# Sequential redesign of a nanobody against a TraR/DksA family transcriptional regulator

The target was a TraR/DksA family transcriptional regulator from Kribbella, and the binder was a nanobody. Residues are numbered sequentially along each chain shown.

Target sequence: MTTDVGRTQHASEPEARQRLEHERNSRLTQLRAIEDGAPHTEDELQPAHTASIQRVLEEIDSAGQRLAHGSYGTCKRCRRAVPVERLEILPYVALCVACQERAI

Starting nanobody sequence: QVQLQESGGGLVQPGGSLRLSCIASGRTFSIDVMGWFRQVPGKERTFVSGIGLSGGSTYYVNSVKGRFTISRDRAKNTVYLQMNSLKPEDTAVYYCAAYDPGTMADYWGQGTQVTVSS

Predicted starting complex, target first:
């Protein structure tokens, strides 16, 4: 059993910040490619792709605020730790899987 | 509306290999991550492996590193989990999962059984 719930917020802050910045830069690059009219970004679903990217950017900014306030890694709904593995692949998520499925 | 369909499970001896497939269909254009979880009866699903569809980064739980490989075929909207050097403790139902930030939803397949026994 992993017991690093509270320590994940403090022990991994530089790693989480770096991960969030990496994800942010990736999405900004994608938006710039769409705005520049790159050939592969001209499909008919482009407005929905843009909205999805912008949503991720909003979630990244929100995760950065949680990191600054010391609540990163804690599920906003149930207050239990978000598993480290979930944060590795989705560093911007605010909810554990169970609370995400129950969407309030 | 995303549907995930797993396949490739089965019975295999310790040390053997299996390849799981997960085909995504529906409104898949905004899915940000796909991956695999596994569940033993009476326990919660646990993460196995994931792949970021934006940048292609791969992730693995420590117990499968070096043995399992996740990959994707973008043309077929399919994610694969190549499982080598299988052990009895890998026995579980394996679920494909996807996260869509546009709908703020996790999606799950129905699961495929992997059984490793001699």

All structures and binding effects described here were computed by models; none was measured in an experiment.

## 1. P101->I and D106->N

Both changes fell in CDR3 of the starting design. P101 packed against target V56, and D106 formed a salt bridge with target R86. The double change was inferior by the score, so the starting design remained the running best. Neither new side chain was placed with confidence. Asparagine has no charge to offer R86, which may have contributed, but the pair does not separate the two effects.

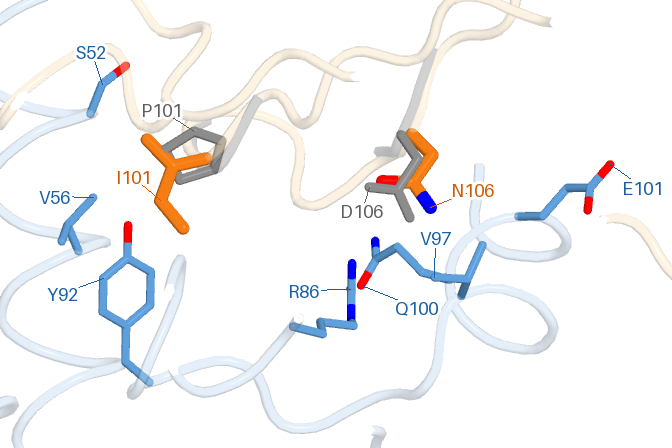
Close-up of P101->I and D106->N near target residues V56 and R86, with the old side chains in gray, the new ones in orange and the target in blue. Here and below, any dashes link polar atoms that lie close in one sampled model; the text counts only contacts that most of the models share.

## 2. M104->W and D106->Q

In CDR3, M104 packed on target E59 while its backbone hydrogen-bonded to Q100; D106 again held R86. Predicted affinity decreased with these changes, and the design was not carried forward. The modelled positions of W104 and Q106 were uncertain. Glutamine is polar but neutral, so loss of the charge pair with R86 is a plausible part of the cause; the bulkier tryptophan may be another.

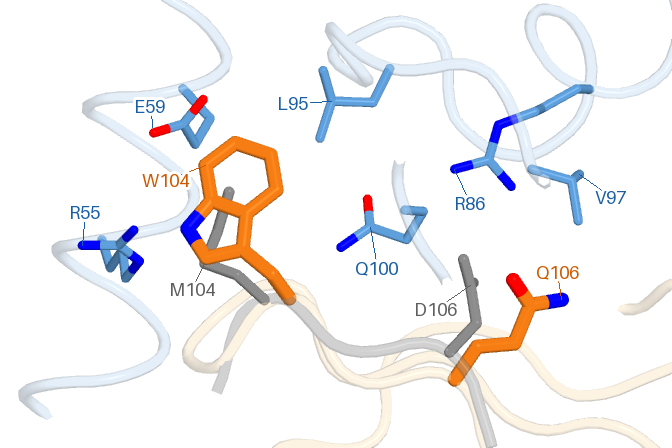
Close-up of M104->W and D106->Q, with target residues E59, R86 and Q100 among those drawn.

## 3. Y59->F, Y99->L, G102->L and D106->F

Y59, in CDR2, packed on target E88 and I89. The other three positions lie in CDR3: Y99 packed on L90, Y92 and Q100, the backbone of G102 hydrogen-bonded to R55, and D106 bridged to R86. Together the changes were predicted to destabilize the complex, leaving the running best unchanged. No reliable new contacts emerged. Phenylalanine at 106 cannot replace the lost negative charge, though four simultaneous changes prevent a firm assignment.

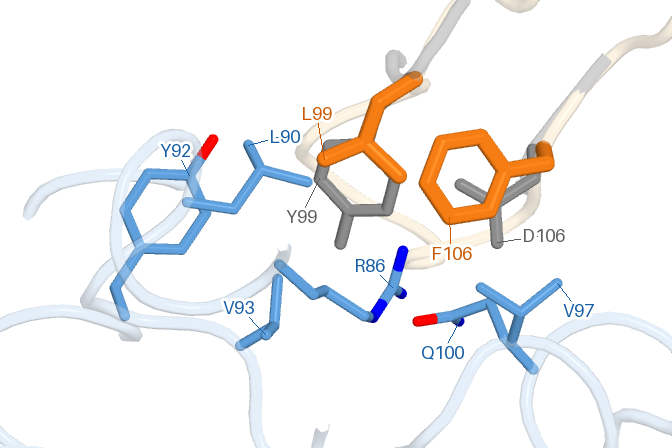
Close-up of Y99->L and D106->F, laid onto the earlier design's pose, with target residues R86, L90 and Y92 among those drawn.

## 4. G50->A and Y99->F

G50, in CDR2, had no steady contact with the target. Y99, in CDR3, packed on target L90, Y92 and Q100. This design was superior by the score and became the running best. F99 kept its packing on L90 and Y92 and added V93, while A50 only grazed I89. M104, itself unchanged, now also packed on R55. The less polar phenylalanine probably suits the largely apolar surroundings of position 99, although the contribution of A50 was not isolated.

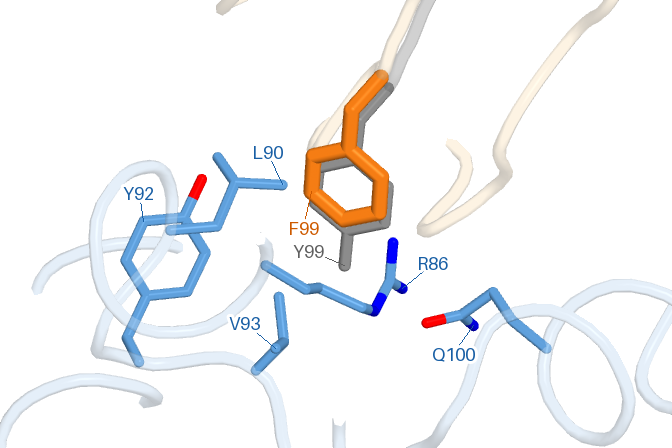
Close-up of Y99->F beside target residues L90, Y92 and V93.

## 5. F29->N and Y59->R

In the running best, F29 of CDR1 packed on target A48, and Y59 of CDR2 packed on E88 and I89. Changing both gave a large decrease in predicted affinity, and the design was set aside. The new side chains had no dependable placement. Asparagine and arginine both replace aromatic rings with polar groups, so lost apolar packing is a reasonable inference. The nearby E88 evidently did not make arginine favorable in this pairing.

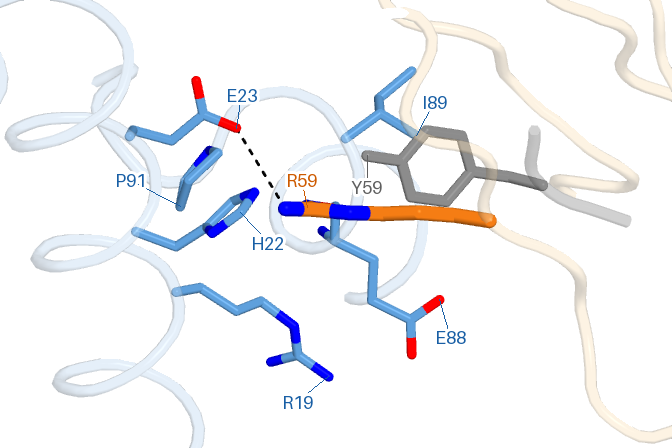
Close-up of Y59->R, with target residues E23, E88 and I89 among those drawn.

## 6. G52->I, F99->Y, P101->G and G102->F

G52, in CDR2, made no steady target contact. In CDR3, F99 packed on target L90, Y92 and V93, P101 packed on V56, and G102 lay close to S52 with little contact. The combined design was far inferior by the score, and the running best stood. None of the four replacements settled into a trustworthy pose. Glycine at 101 has no side chain with which to cover V56, one possible reason among several.

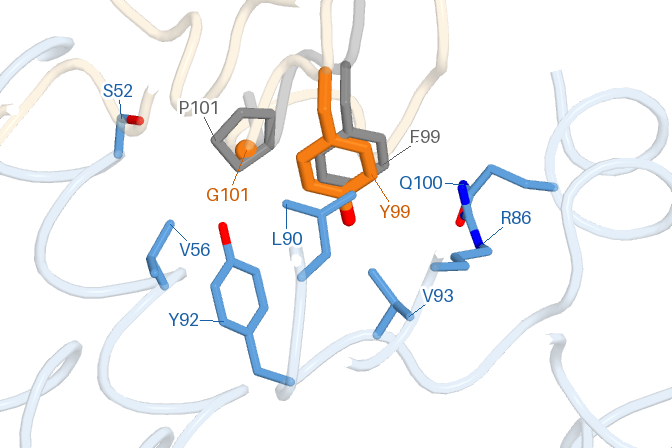
Close-up of F99->Y and P101->G, with target residues V56, L90, Y92 and V93 among those drawn.

## 7. V33->I, S54->E, F99->Y and M104->A

V33, in CDR1, packed on target I89 and L90, and S54, in CDR2, made slight contact with R27 and Q30. In CDR3, F99 packed on L90, Y92 and V93; M104 packed on R55 and E59, with a backbone hydrogen bond to Q100. These changes were predicted to destabilize the complex strongly, and none was retained. The replacements were not confidently positioned. Alanine is much smaller than methionine, so reduced packing at 104 may have mattered, but the effects remain entangled.

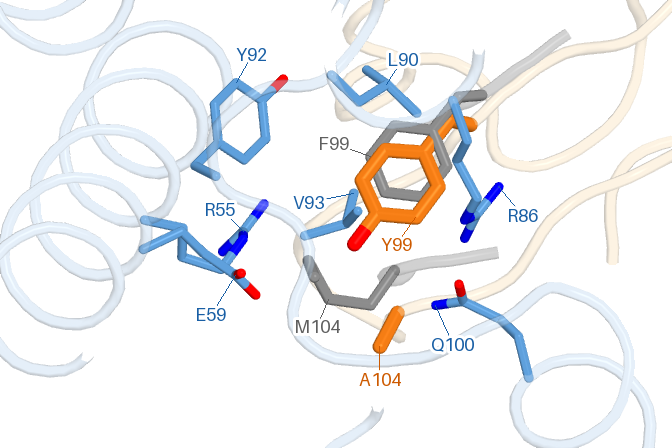
Close-up of F99->Y and M104->A, with target residues R55, E59, L90 and Y92 among those drawn.

## 8. P101->N and D106->N

This design returned to two CDR3 positions: P101, packed on target V56, and D106, salt-bridged to target R86. Its predicted affinity fell far below that of the running best, which was kept. The model offered no clear pose for either asparagine. One substitution puts a polar group near apolar V56 and the other removes the charge facing R86; both are unfavorable on simple chemical grounds, but their shares cannot be divided.

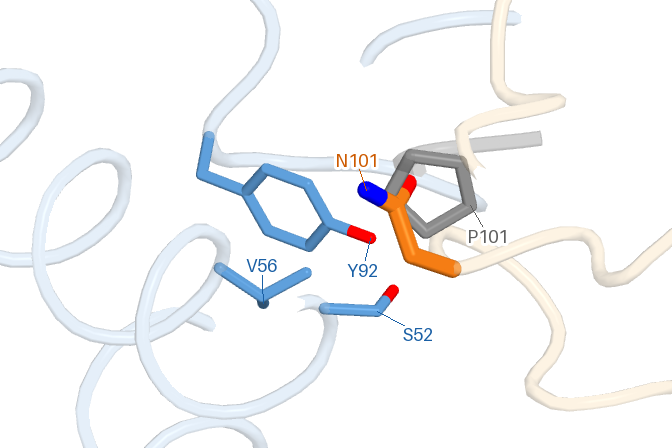
Close-up of P101->N near target residues S52, V56 and Y92.

## 9. D32->E and Y59->R

D32, in CDR1, formed a salt bridge with target R27 and a hydrogen bond to Y92, despite lying near the like-charged E23. Y59, in CDR2, packed on E88 and I89. The pair was far inferior by the score, and the running best did not change. Neither replacement had a confident placement. Glutamate preserves the charge of aspartate but is longer, so charge alone may not be enough at position 32; the accompanying arginine leaves this unresolved.

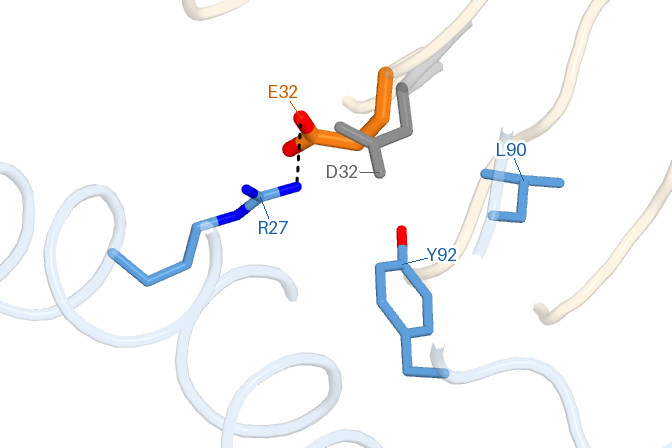
Close-up of D32->E beside target residues R27, L90 and Y92.

## 10. P101->L and D106->N

P101 still packed on target V56, and D106 still bridged to R86, before this CDR3 pair was changed. A large loss in predicted affinity followed, so both original residues stayed. The new poses were unreliable. Leucine is apolar, as the site near V56 would seem to allow, which means polarity at 101 cannot account for this result. Loss of the charge at 106 remains a possible contributor.

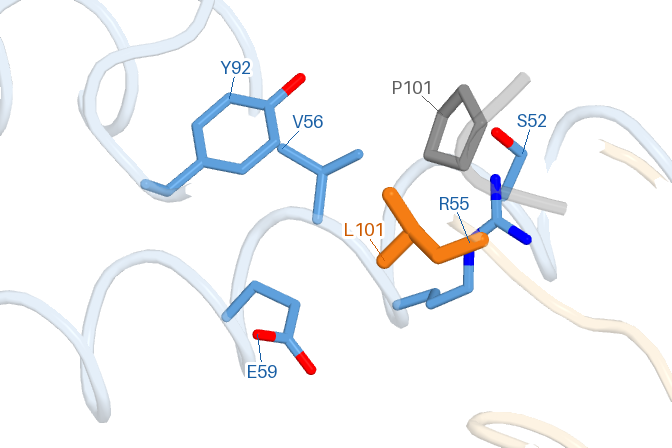
Close-up of P101->L, with target residues R55, V56 and Y92 among those drawn.

## 11. S30->N and G102->I

S30, in CDR1, and G102, in CDR3, each made only marginal contact with target S52. With both changed, the design was inferior by the score and was not adopted. The model did not resolve where N30 or I102 would sit. Both new side chains are larger, so crowding is conceivable, but the sparse original contacts do not themselves explain the decline.

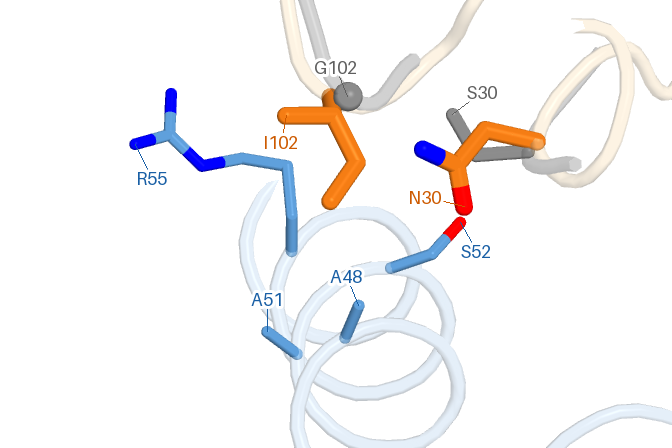
Close-up of G102->I and S30->N around target residues A48, A51, S52 and R55.

## 12. Y59->W and G102->L

Y59, in CDR2, packed on target E88 and I89; G102, in CDR3, barely met S52. Changing them together was predicted to stabilize the complex, and both changes passed into the running best. W59 retained packing on I89, while L102 packed on A51 and S52 and its backbone hydrogen-bonded to R55. The added apolar surface of leucine is a likely benefit, though the tryptophan was not tested separately.

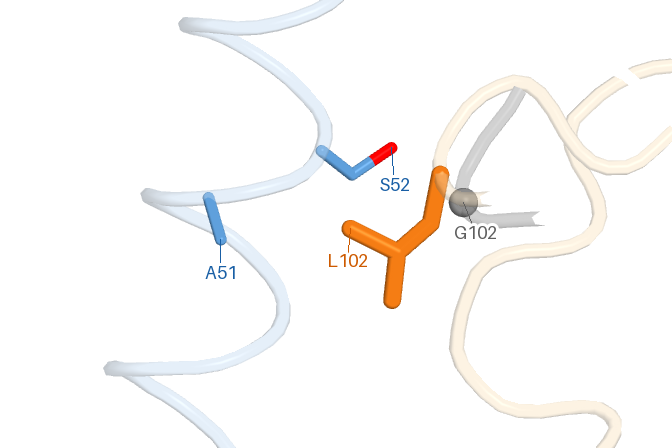
Close-up of G102->L beside target residues A51 and S52.

## 13. P101->Q and D106->E

The CDR3 residue P101 packed on target V56, and D106 bridged to R86. The paired changes made the design far inferior by the score, so the running best was retained. Here the new contacts were resolved: Q101 still packed on V56 and hydrogen-bonded to R27, while E106 kept the salt bridge and packed on V97. M104, however, lost its packing on R55. That loss seems small beside the size of the decline, which the contacts do not fully explain.

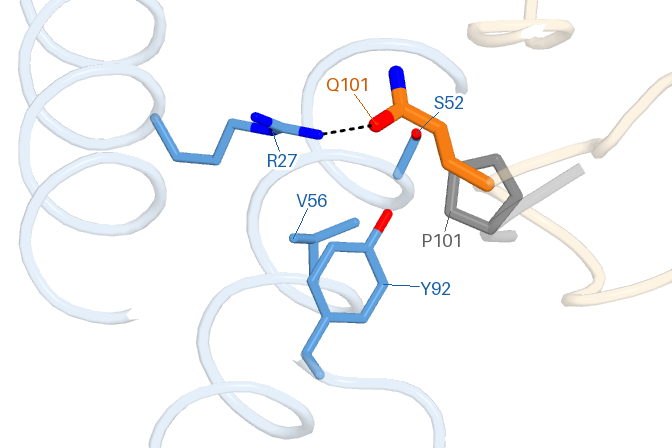
Close-up of P101->Q near target residues R27, S52, V56 and Y92.

## 14. F29->V, D32->Y, W59->M and P101->W

In CDR1, F29 packed on target A48 and D32 bridged to R27. W59, in CDR2, packed on I89, and P101, in CDR3, packed on V56. The four changes brought a large predicted loss of affinity and were all discarded. No new side chain was placed convincingly. Tyrosine at 32 lacks the negative charge that paired with R27, a probable handicap, but the other changes may have done as much harm.

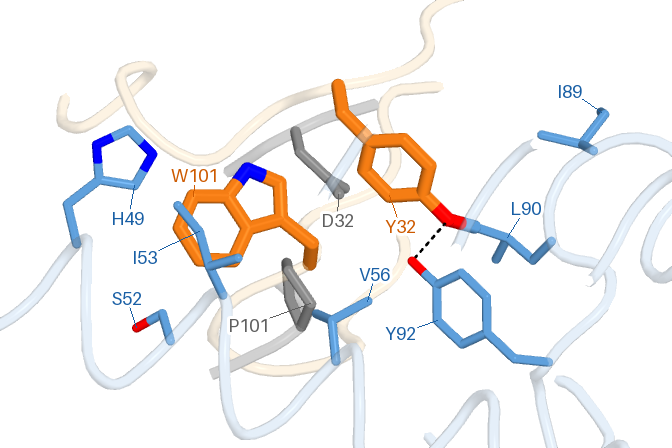
Close-up of P101->W and D32->Y, with target residues V56, I89, L90 and Y92 among those drawn.

## 15. V33->F and G52->K

V33, in CDR1, packed on target I89, whereas G52, in CDR2, had no steady contact. Predicted affinity increased, and the design became the running best. F33 packed on both I89 and L90. K52 formed a salt bridge with E23 and a side-chain hydrogen bond to the backbone of I89, although it also lay near the like-charged R27. D32 regained its hydrogen bond to Y92, while the backbone bond from L102 to R55 was lost. Opposite charge at 52 and a larger aromatic surface at 33 plausibly helped together.

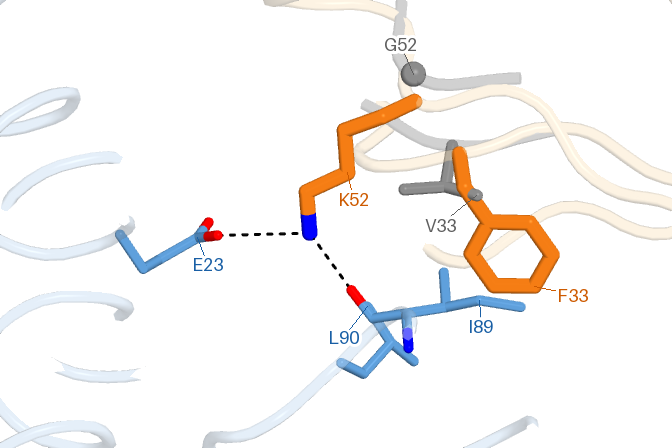
Close-up of V33->F and G52->K beside target residues E23, I89 and L90.

## 16. F29->I, S30->N, K52->W and S54->D

F29, in CDR1, packed on target L45, A48 and H49, and neighboring S30 just reached S52. In CDR2, K52 held E23 and the backbone of I89, while S54 made slight contact with Q30. This combination was far inferior by the score; the running best was unchanged. Its new contacts could not be assigned. Tryptophan cannot supply the positive charge that paired with E23, a likely cost within a set whose effects were not separated.

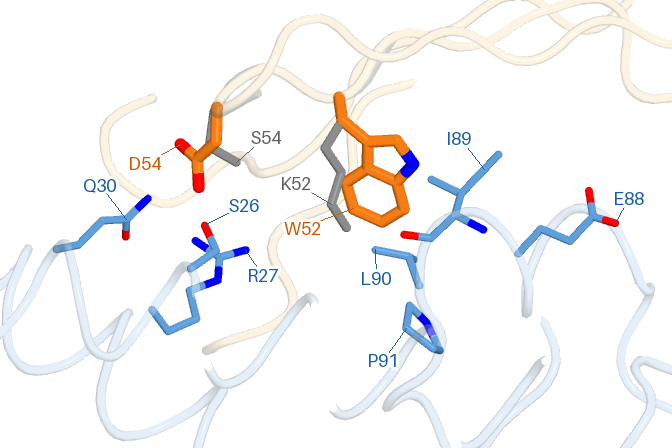
Close-up of K52->W and S54->D, laid onto the earlier design's pose, with target residues R27, Q30 and I89 among those drawn.

## 17. F29->S, L53->W, T103->D and A105->R

F29, in CDR1, packed on target L45, A48 and H49. L53, in CDR2, and T103, in CDR3, lacked steady contacts, and A105, also in CDR3, only brushed Q100. The design was superior by the score and replaced the running best. S29 packed on D43 and Q46, and its backbone hydrogen-bonded to H49. W53 and D103 still made no steady contact, and R105 gained little. Elsewhere, S54 hydrogen-bonded to Q30, P101 reached Y92, and the backbone bond from L102 to R55 returned. Small, polar serine may suit the polar neighbors at 29, but the gain belongs to the set.

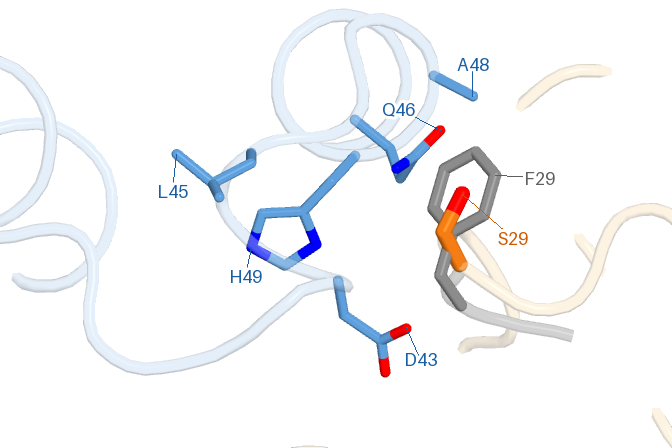
Close-up of F29->S, with target residues D43, Q46, A48 and H49 among those drawn.

## 18. L102->Q and D106->N

L102, in CDR3, packed on target A48, A51 and S52 and used its backbone to hydrogen-bond to R55. D106 held its salt bridge with R86. Changing both was predicted to destabilize the complex by a wide margin, and neither change was kept. The model gave no firm position for Q102 or N106. The likely costs are weaker apolar packing at 102 and the missing charge at 106, in unknown proportions.

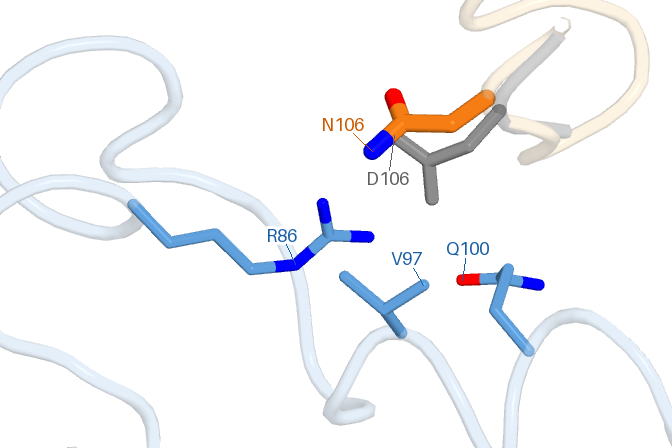
Close-up of D106->N, laid onto the earlier design's pose, beside target residues R86, V97 and Q100.

## The final design and what the target favors

The design from trial 17 was the overall best, far superior by the score to the starting nanobody.

Final nanobody sequence: QVQLQESGGGLVQPGGSLRLSCIASGRTSSIDFMGWFRQVPGKERTFVSAIKWSGGSTWYVNSVKGRFTISRDRAKNTVYLQMNSLKPEDTAVYYCAAFDPLDMRDYWGQGTQVTVSS

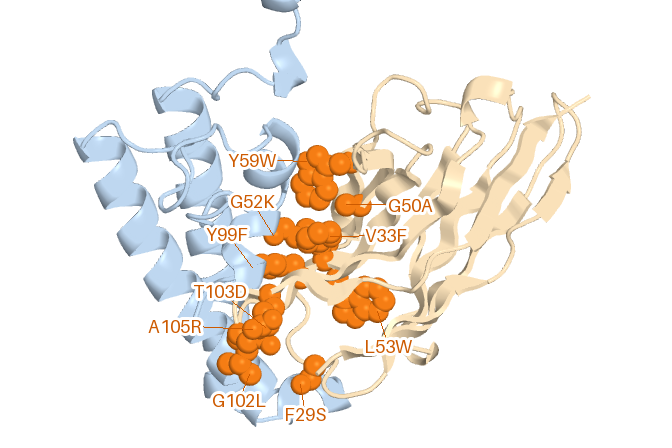
The whole final complex, with the target in pale blue, the binder in pale orange and the side chains that differ from the start as orange spheres.

The predictions favor an apolar, largely aromatic patch on the binder facing target I89, L90, Y92 and V93. Phenylalanine at 33 and 99 and tryptophan at 59 fill this role. Arginine at 59 appeared only in designs that fared far worse, although always with another change. At 102, leucine covers A48, A51 and S52. Its value depends on context, since it also appeared in an early design that fared worse, and isoleucine, phenylalanine and glutamine did not succeed in their combinations.

Charge should be placed precisely. Aspartate at 32 faces R27, lysine at 52 faces E23, and aspartate at 106 faces R86. Every design that altered D106 fared worse, including one in which glutamate kept the salt bridge, but a partner change was always present. Keeping aspartate is therefore the cautious choice.

Proline at 101, against V56 and Y92, and methionine at 104, near R55, E59 and Y92, are also best retained: no replacement at either position improved a design, though none was tested alone. Serine at 54 can hydrogen-bond to Q30, and its acidic replacements appeared only in poorer designs. At 29, serine belonged to the best set, while asparagine, valine and isoleucine belonged to unsuccessful ones. The predictions thus advise against removing paired charges, putting polar groups into the aromatic patch, or assuming that a similar side chain will serve equally well.